Designing a minibinder against an Hpt domain-containing protein

The target is an Hpt domain-containing protein from Flammeovirgaceae.

Target sequence: MAISTYPMDFSFTDTLFEGDKEGYIDFLSISIDEFESDFPKLKVALEDKDSDLFSAVKHKFSTRLHTFNLDTLERFMADVGANYKEDVNSVDPTMAWAELERHLRNILDTLNEKLSEIKNN

Starting binder: SIEEYKEAVEELLEQLKNAPDLKEAIRIFRAYLQLMDYIYEAIENNDDDDDEEEIEEFREFLLYMVLEFFDIAYEYYKQ

Here is the predicted structure of the unmutated complex.
Amino acid sequence: MAISTYPMDFSFTDTLFEGDKEGYIDFLSISIDEFESDFPKLKVALEDKDSDLFSAVKHKFSTRLHTFNLDTLERFMADVGANYKEDVNSVDPTMAWAELERHLRNILDTLNEKLSEIKNN
Amino acid sequence: SIEEYKEAVEELLEQLKNAPDLKEAIRIFRAYLQLMDYIYEAIENNDDDDDEEEIEEFREFLLYMVLEFFDIAYEYYKQ
């Protein structure tokens, strides 16, 4: 039984990869890589006051967040993005990134935990 | 060849975009996973390929295409 309290939902991916353990491992592995390599571009966007980069990264991850029912993170990113588009100085980049990084760490931990579960079956 | 493999991948992607429902979209997605495994095995067994950089780029292409296929299949699930 998974003991993670972070609210990632694997119901669609469990359905999609039913009977295909290797495909699921591949999917989880590249999802982890994508979050590790691309999600922190939000930090760069915040530090550089680059609203276009923030919006592009947010858009790229939209389907991923929907896939795992990460509604709280999605709403936070939408709020930051909207404020940032209106006035880049309306967003405290340190505070915004601290919240985004907390979500990223939980997502990576949860994905790695799921990956280990799949590999051990 | 890489070009023939790319054509096969593109054909499956087009089929996925035109799938009539979620059941068919899942079938096509799983077909891509099988194709990817086949291609990986075929590339691994080809000892005469001297262009290792092109092969590595193609392996990455195939892996990241899993995400492209997934995203399209997911749109059917959300409906």

Every structure here is predicted, and every binding outcome is inferred from those predictions rather than measured.

1. Q: What does I26A/R30E do to the starting binder? A: Predicted binding is reduced. The replacements shorten a hydrophobic side chain and reverse a charge on the binder's second helix. Neither design has a reliable placement on the target, so contacts cannot explain the loss. The starting design remains the parent, the best design so far and the one on which the next candidate is built.

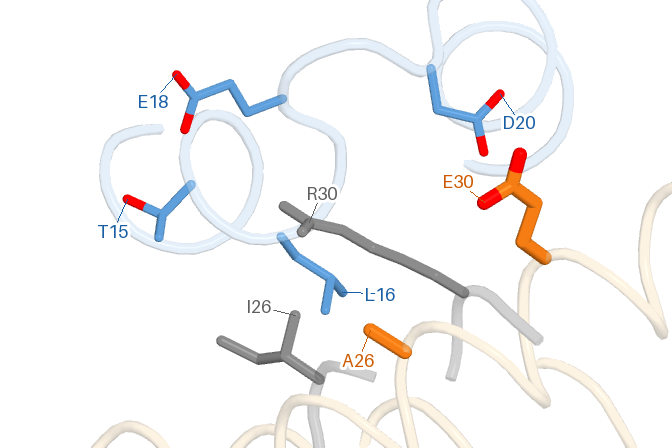
Binder replacements I26A/R30E near target T15, L16, E18 and D20, with old side chains gray, new ones orange and target residues blue. In every panel, a dashed line is a polar contact in that particular model; some don't hold up in repeat predictions, and the text doesn't count them.

2. Q: How does K78R, on the binder's third helix, fare? A: Predicted binding is essentially unchanged. Arginine preserves the positive charge of lysine, and the binder's position on the target is uncertain with either. The parent stays.

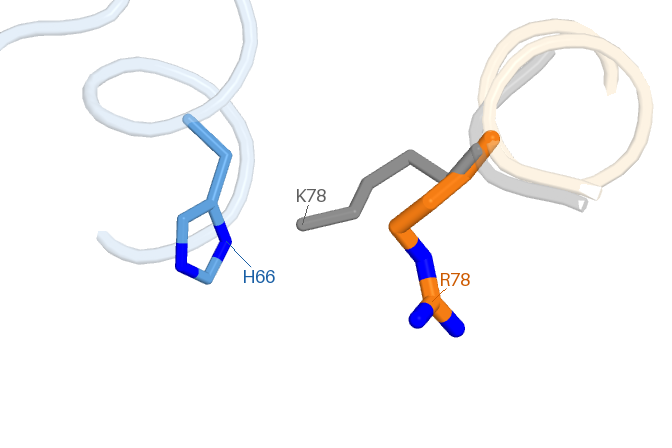
Binder replacement K78R with target H66.

3. Q: What happens with L33A on the second helix? A: This candidate is expected to be a weaker binder and is set aside. Alanine removes most of leucine's hydrophobic surface, but without a dependable model of the complex, the loss cannot be traced to a contact.

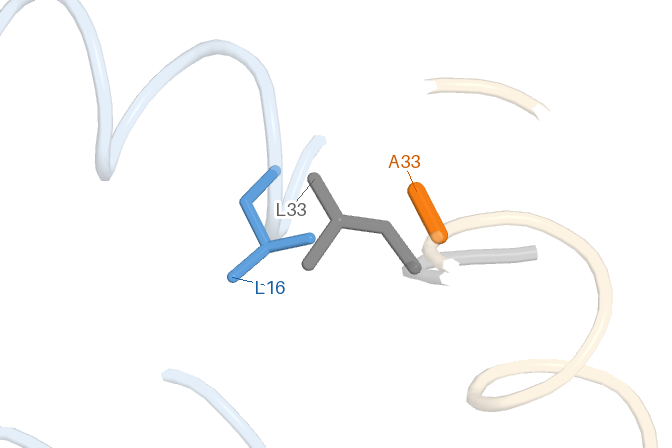
L33A near target L16, with the old binder laid onto the new pose.

4. Q: What comes of reversing a charge with E41R? A: There is no clear predicted gain or loss, so the parent is retained. This second-helix position turns from negative to positive, yet neither design docks consistently enough to identify a partner for it.

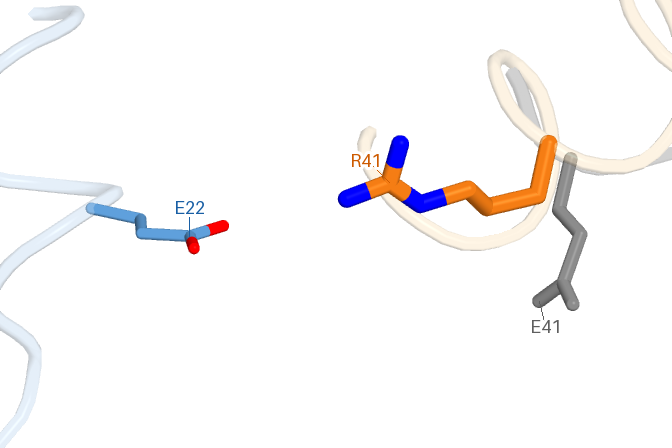
Binder replacement E41R with target E22.

5. Q: How does I26Y/F29L/Y77F compare with the parent? A: It brings a predicted loss and is dropped. The second helix gains one aromatic ring and loses another, while the third loses a hydroxyl. The binding geometry is still unresolved, and no single replacement can be blamed.

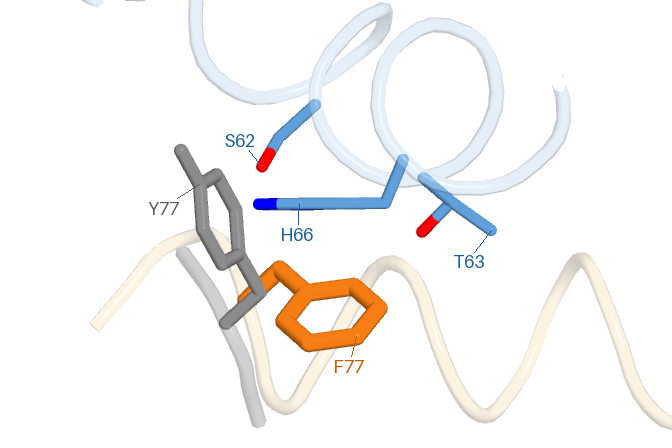
Y77F near target S62, T63 and H66, with the old binder laid onto the new pose.

6. Q: What is the effect of R30N/Y74S? A: Predicted binding is reduced, and the parent stands. Small polar residues take the place of a long positive side chain and an aromatic ring. With neither design placed reliably, the cause remains open.

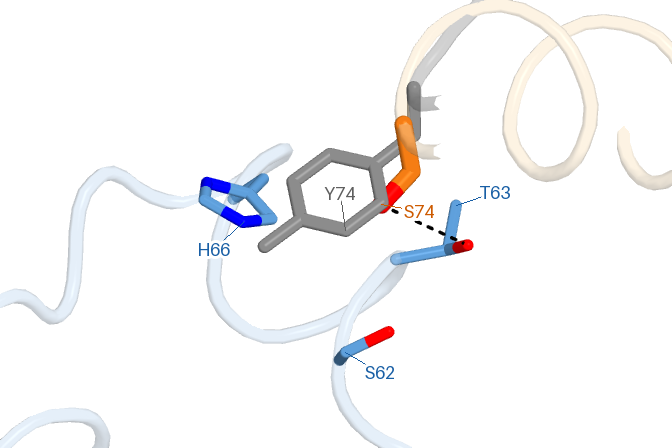
Y74S near target S62, T63 and H66, with the old binder overlaid on the new pose.

7. Q: Where does F70A/K78E leave the design? A: Predicted binding is about the same, and neither replacement is kept. The third helix loses a ring and has a charge reversed, but the binder still finds no well-defined site on the target.

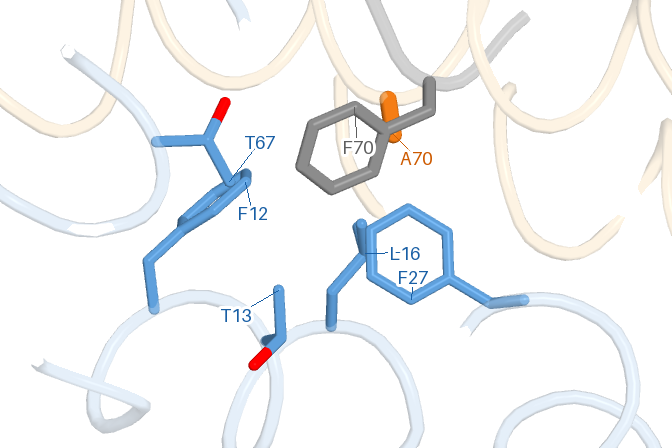
Binder replacement F70A with target F12, T13, L16, F27 and T67.

8. Q: What does L33H/L67N/F70L do? A: It gives a large predicted gain and becomes the parent. For the first time, the binder takes a well-defined position. Its H33 rests against target F17 and G23, its N67 lies against target T63 and hydrogen-bonds to target R64, and its L70 nestles among target F12, F27 and T63. Leucine plausibly suits that aromatic patch and asparagine its polar edge, but the replacements arrive together, so none earns the credit alone.

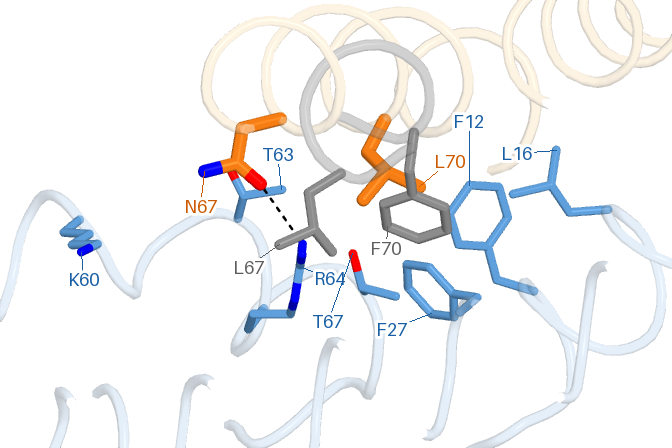
L67N/F70L among target F12, L16, F27, K60, T63, R64 and T67.

9. Q: How does D71T, on the third helix, turn out? A: The candidate is expected to be a weaker binder, so the parent is kept. Binder D71 both hydrogen-bonds to target T63 and sits snugly against it. Threonine retains a hydrogen bond but loses the close packing, perhaps because a side chain branched so near the backbone fits poorly here.

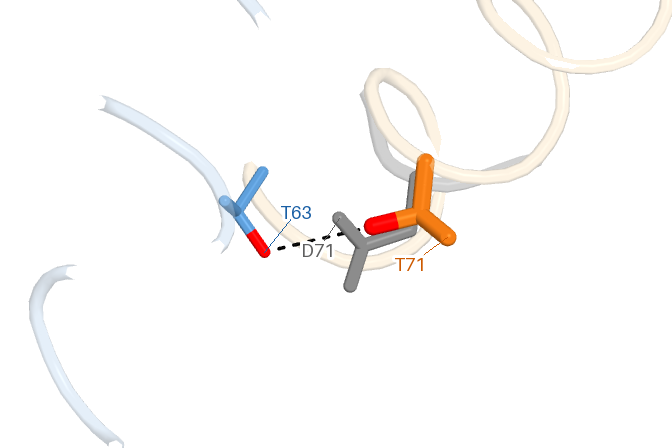
Binder replacement D71T with target T63.

10. Q: What follows from R30I on the second helix? A: Predicted binding is sharply reduced, and arginine stays. In the parent, R30 donates hydrogen bonds to the backbone of target T15, L16 and E18, where a helix gives way to a loop. Isoleucine's side chain cannot make these bonds, and the candidate no longer docks reliably. Arginine probably anchors the binder by reaching the carbonyl oxygens exposed at that helix end.

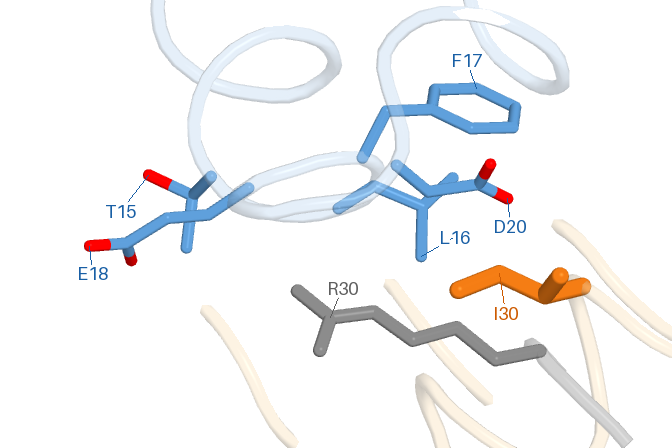
Binder replacement R30I with target T15, L16, F17, E18 and D20.

11. Q: What is the result of F29L/V66N/L70N? A: The predicted loss is large, and the candidate is discarded. The parent's F29 lies against target L16 and F17, its V66 only grazes target R64, and its L70 meets target F12, F27 and T63. After the replacements, the binder's placement becomes uncertain. Burying a polar asparagine against aromatic rings may be costly, as may losing the binder's F29 ring, but these effects cannot be separated.

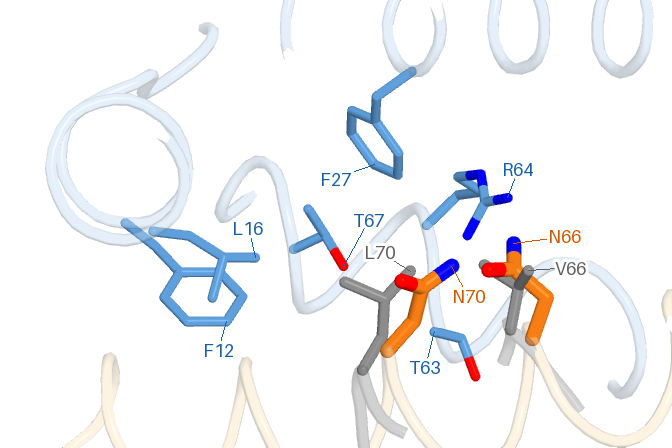
V66N/L70N overlaid on the parent's pose, with target F12, L16, F27, T63, R64 and T67.

12. Q: How does the binder respond to D71G? A: Predicted binding is improved, making this the new parent. Glycine gives up aspartate's hydrogen bond and only brushes target T63. Elsewhere, binder L70 and Y74 gain contact with target T67, while binder H33 gains target D26 and loses target F17. Since threonine keeps a hydrogen bond here and still brings a predicted loss, room for neighboring residues to settle may matter more than that bond.

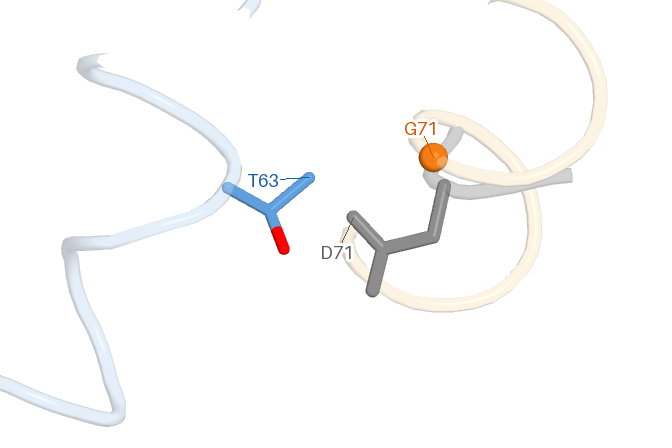
Binder replacement D71G with target T63.

13. Q: What does D37V bring to the second helix? A: This candidate is expected to be a much stronger binder and takes over as parent. Binder D37 holds a negative charge close to the negative target D26. Valine sits against that same residue without a charge, and binder H33 regains its contact with target F17. Relief from repulsion, together with the added packing, is the likely reason.

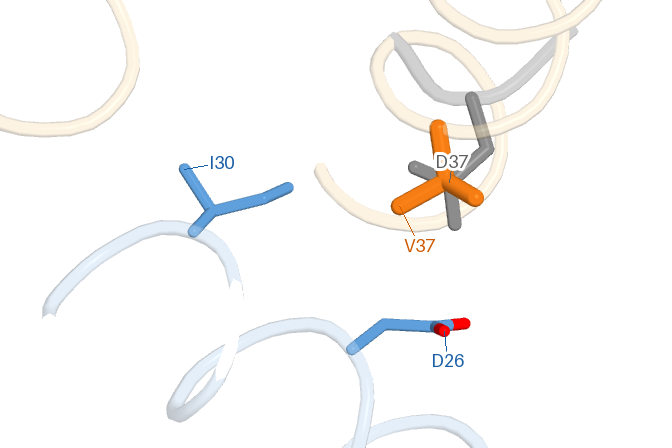
Binder replacement D37V with target D26 and I30.

14. Q: What happens when A73M lengthens a third-helix side chain? A: The result is a predicted loss, so alanine remains. Binder A73 contacts target F12, and methionine reaches target L16 as well. Binder H33, Y40 and N67 also pick up contacts with target G23, I30 and T63, respectively. However, binder I26 parts from target L16, binder L70 parts from target F12, and binder N67 loses its hydrogen bond to target R64. The extra bulk seems to displace interactions worth more than those it adds.

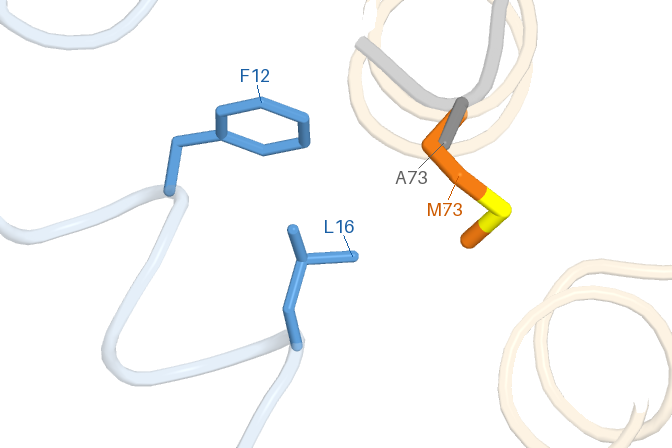
Binder replacement A73M with target F12 and L16.

15. Q: How does E4D, on the first helix, fare? A: Predicted binding is effectively unchanged, and the parent stays. Both residues are acidic and neither keeps a consistent contact with the target, which probably explains why the shorter side chain matters little.

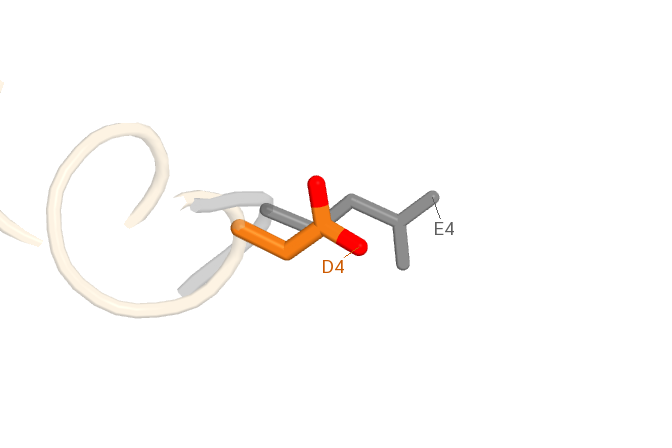
Binder replacement E4D, with no target residue near enough to draw.

16. Q: What is the effect of F69A on the third helix? A: Predicted binding is reduced, and the replacement is not kept. Neither phenylalanine nor alanine has a lasting contact with the target, yet binder Y77 loses its hydrogen bond to target S11. The effect appears indirect: the ring may help hold the binder's own helices in position.

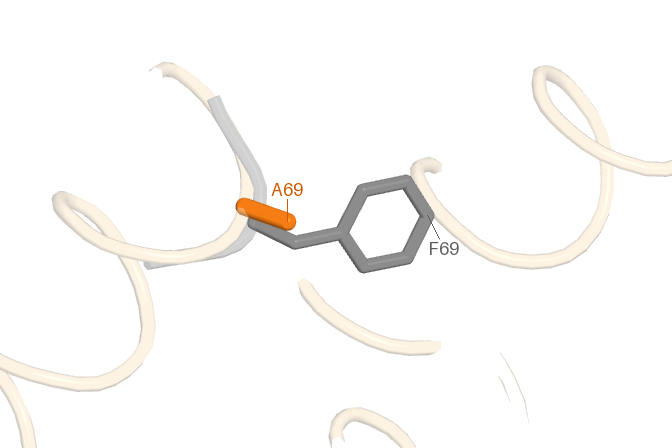
Binder replacement F69A, with no target residue close enough to show.

17. Q: What comes of Y40F/E41R on the second helix? A: The pair yields a predicted gain and is carried forward. Binder Y40 has no consistent target contact, whereas F40 rests on the hydrophobic target I30. Binder E41 puts a negative charge near target D26, whereas R41 forms a salt bridge with it. Either change could contribute. E41R alone makes no clear difference in candidate 4, but that parent lacks a defined interface, so the comparison cannot divide the credit.

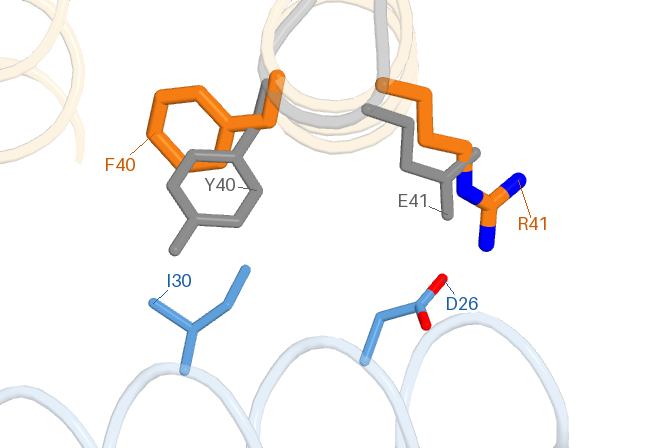
Binder replacements Y40F/E41R with target D26 and I30.

Candidate 17 is the best design overall. It carries L33H/D37V/Y40F/E41R/L67N/F70L/D71G, has a confidently predicted interface and is expected to be a much stronger binder than the starting design.

Final binder: SIEEYKEAVEELLEQLKNAPDLKEAIRIFRAYHQLMVYIFRAIENNDDDDDEEEIEEFREFLLYMVNEFLGIAYEYYKQ

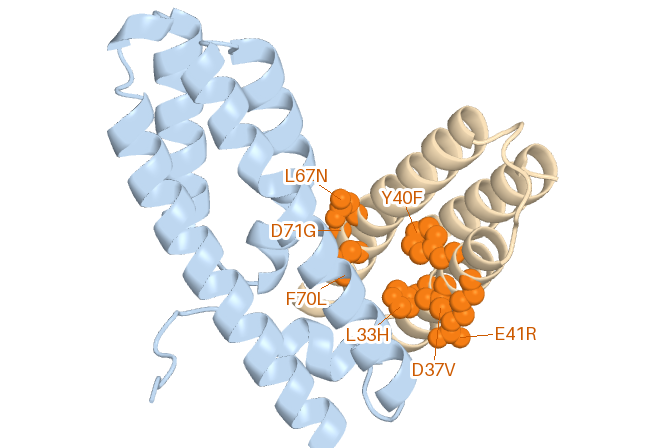
The whole final complex, with the target pale blue, the binder pale orange and side chains that differ from the start as orange spheres.

For this target, the predictions favor a binder whose second and third helices cover a hydrophobic surface formed by target F12, L16, F17, F27 and I30. Binder I26, F29, H33 and F40 supply aliphatic and ring side chains from one helix, and L70, A73, Y74 and Y77 gather around target F12 from the other. Polar contacts border this patch. Binder R30 hydrogen-bonds to the backbone of target L16 and E18, binder N67 to target R64 and the backbone of target K60, and binder Y77 to target S11. Binder E60 also pairs with target K60, and binder L63 lies against target E34, though no candidate tests those two positions.

Near target D26, the predictions favor uncharged or positive side chains, such as valine at binder position 37 and arginine at 41, over acidic ones. They also favor keeping binder positions 71 and 73 small, with glycine and alanine. They argue against giving up the arginine at binder position 30, against trimming binder F69 merely because it has no steady target contact and, less certainly, against making binder position 70 polar.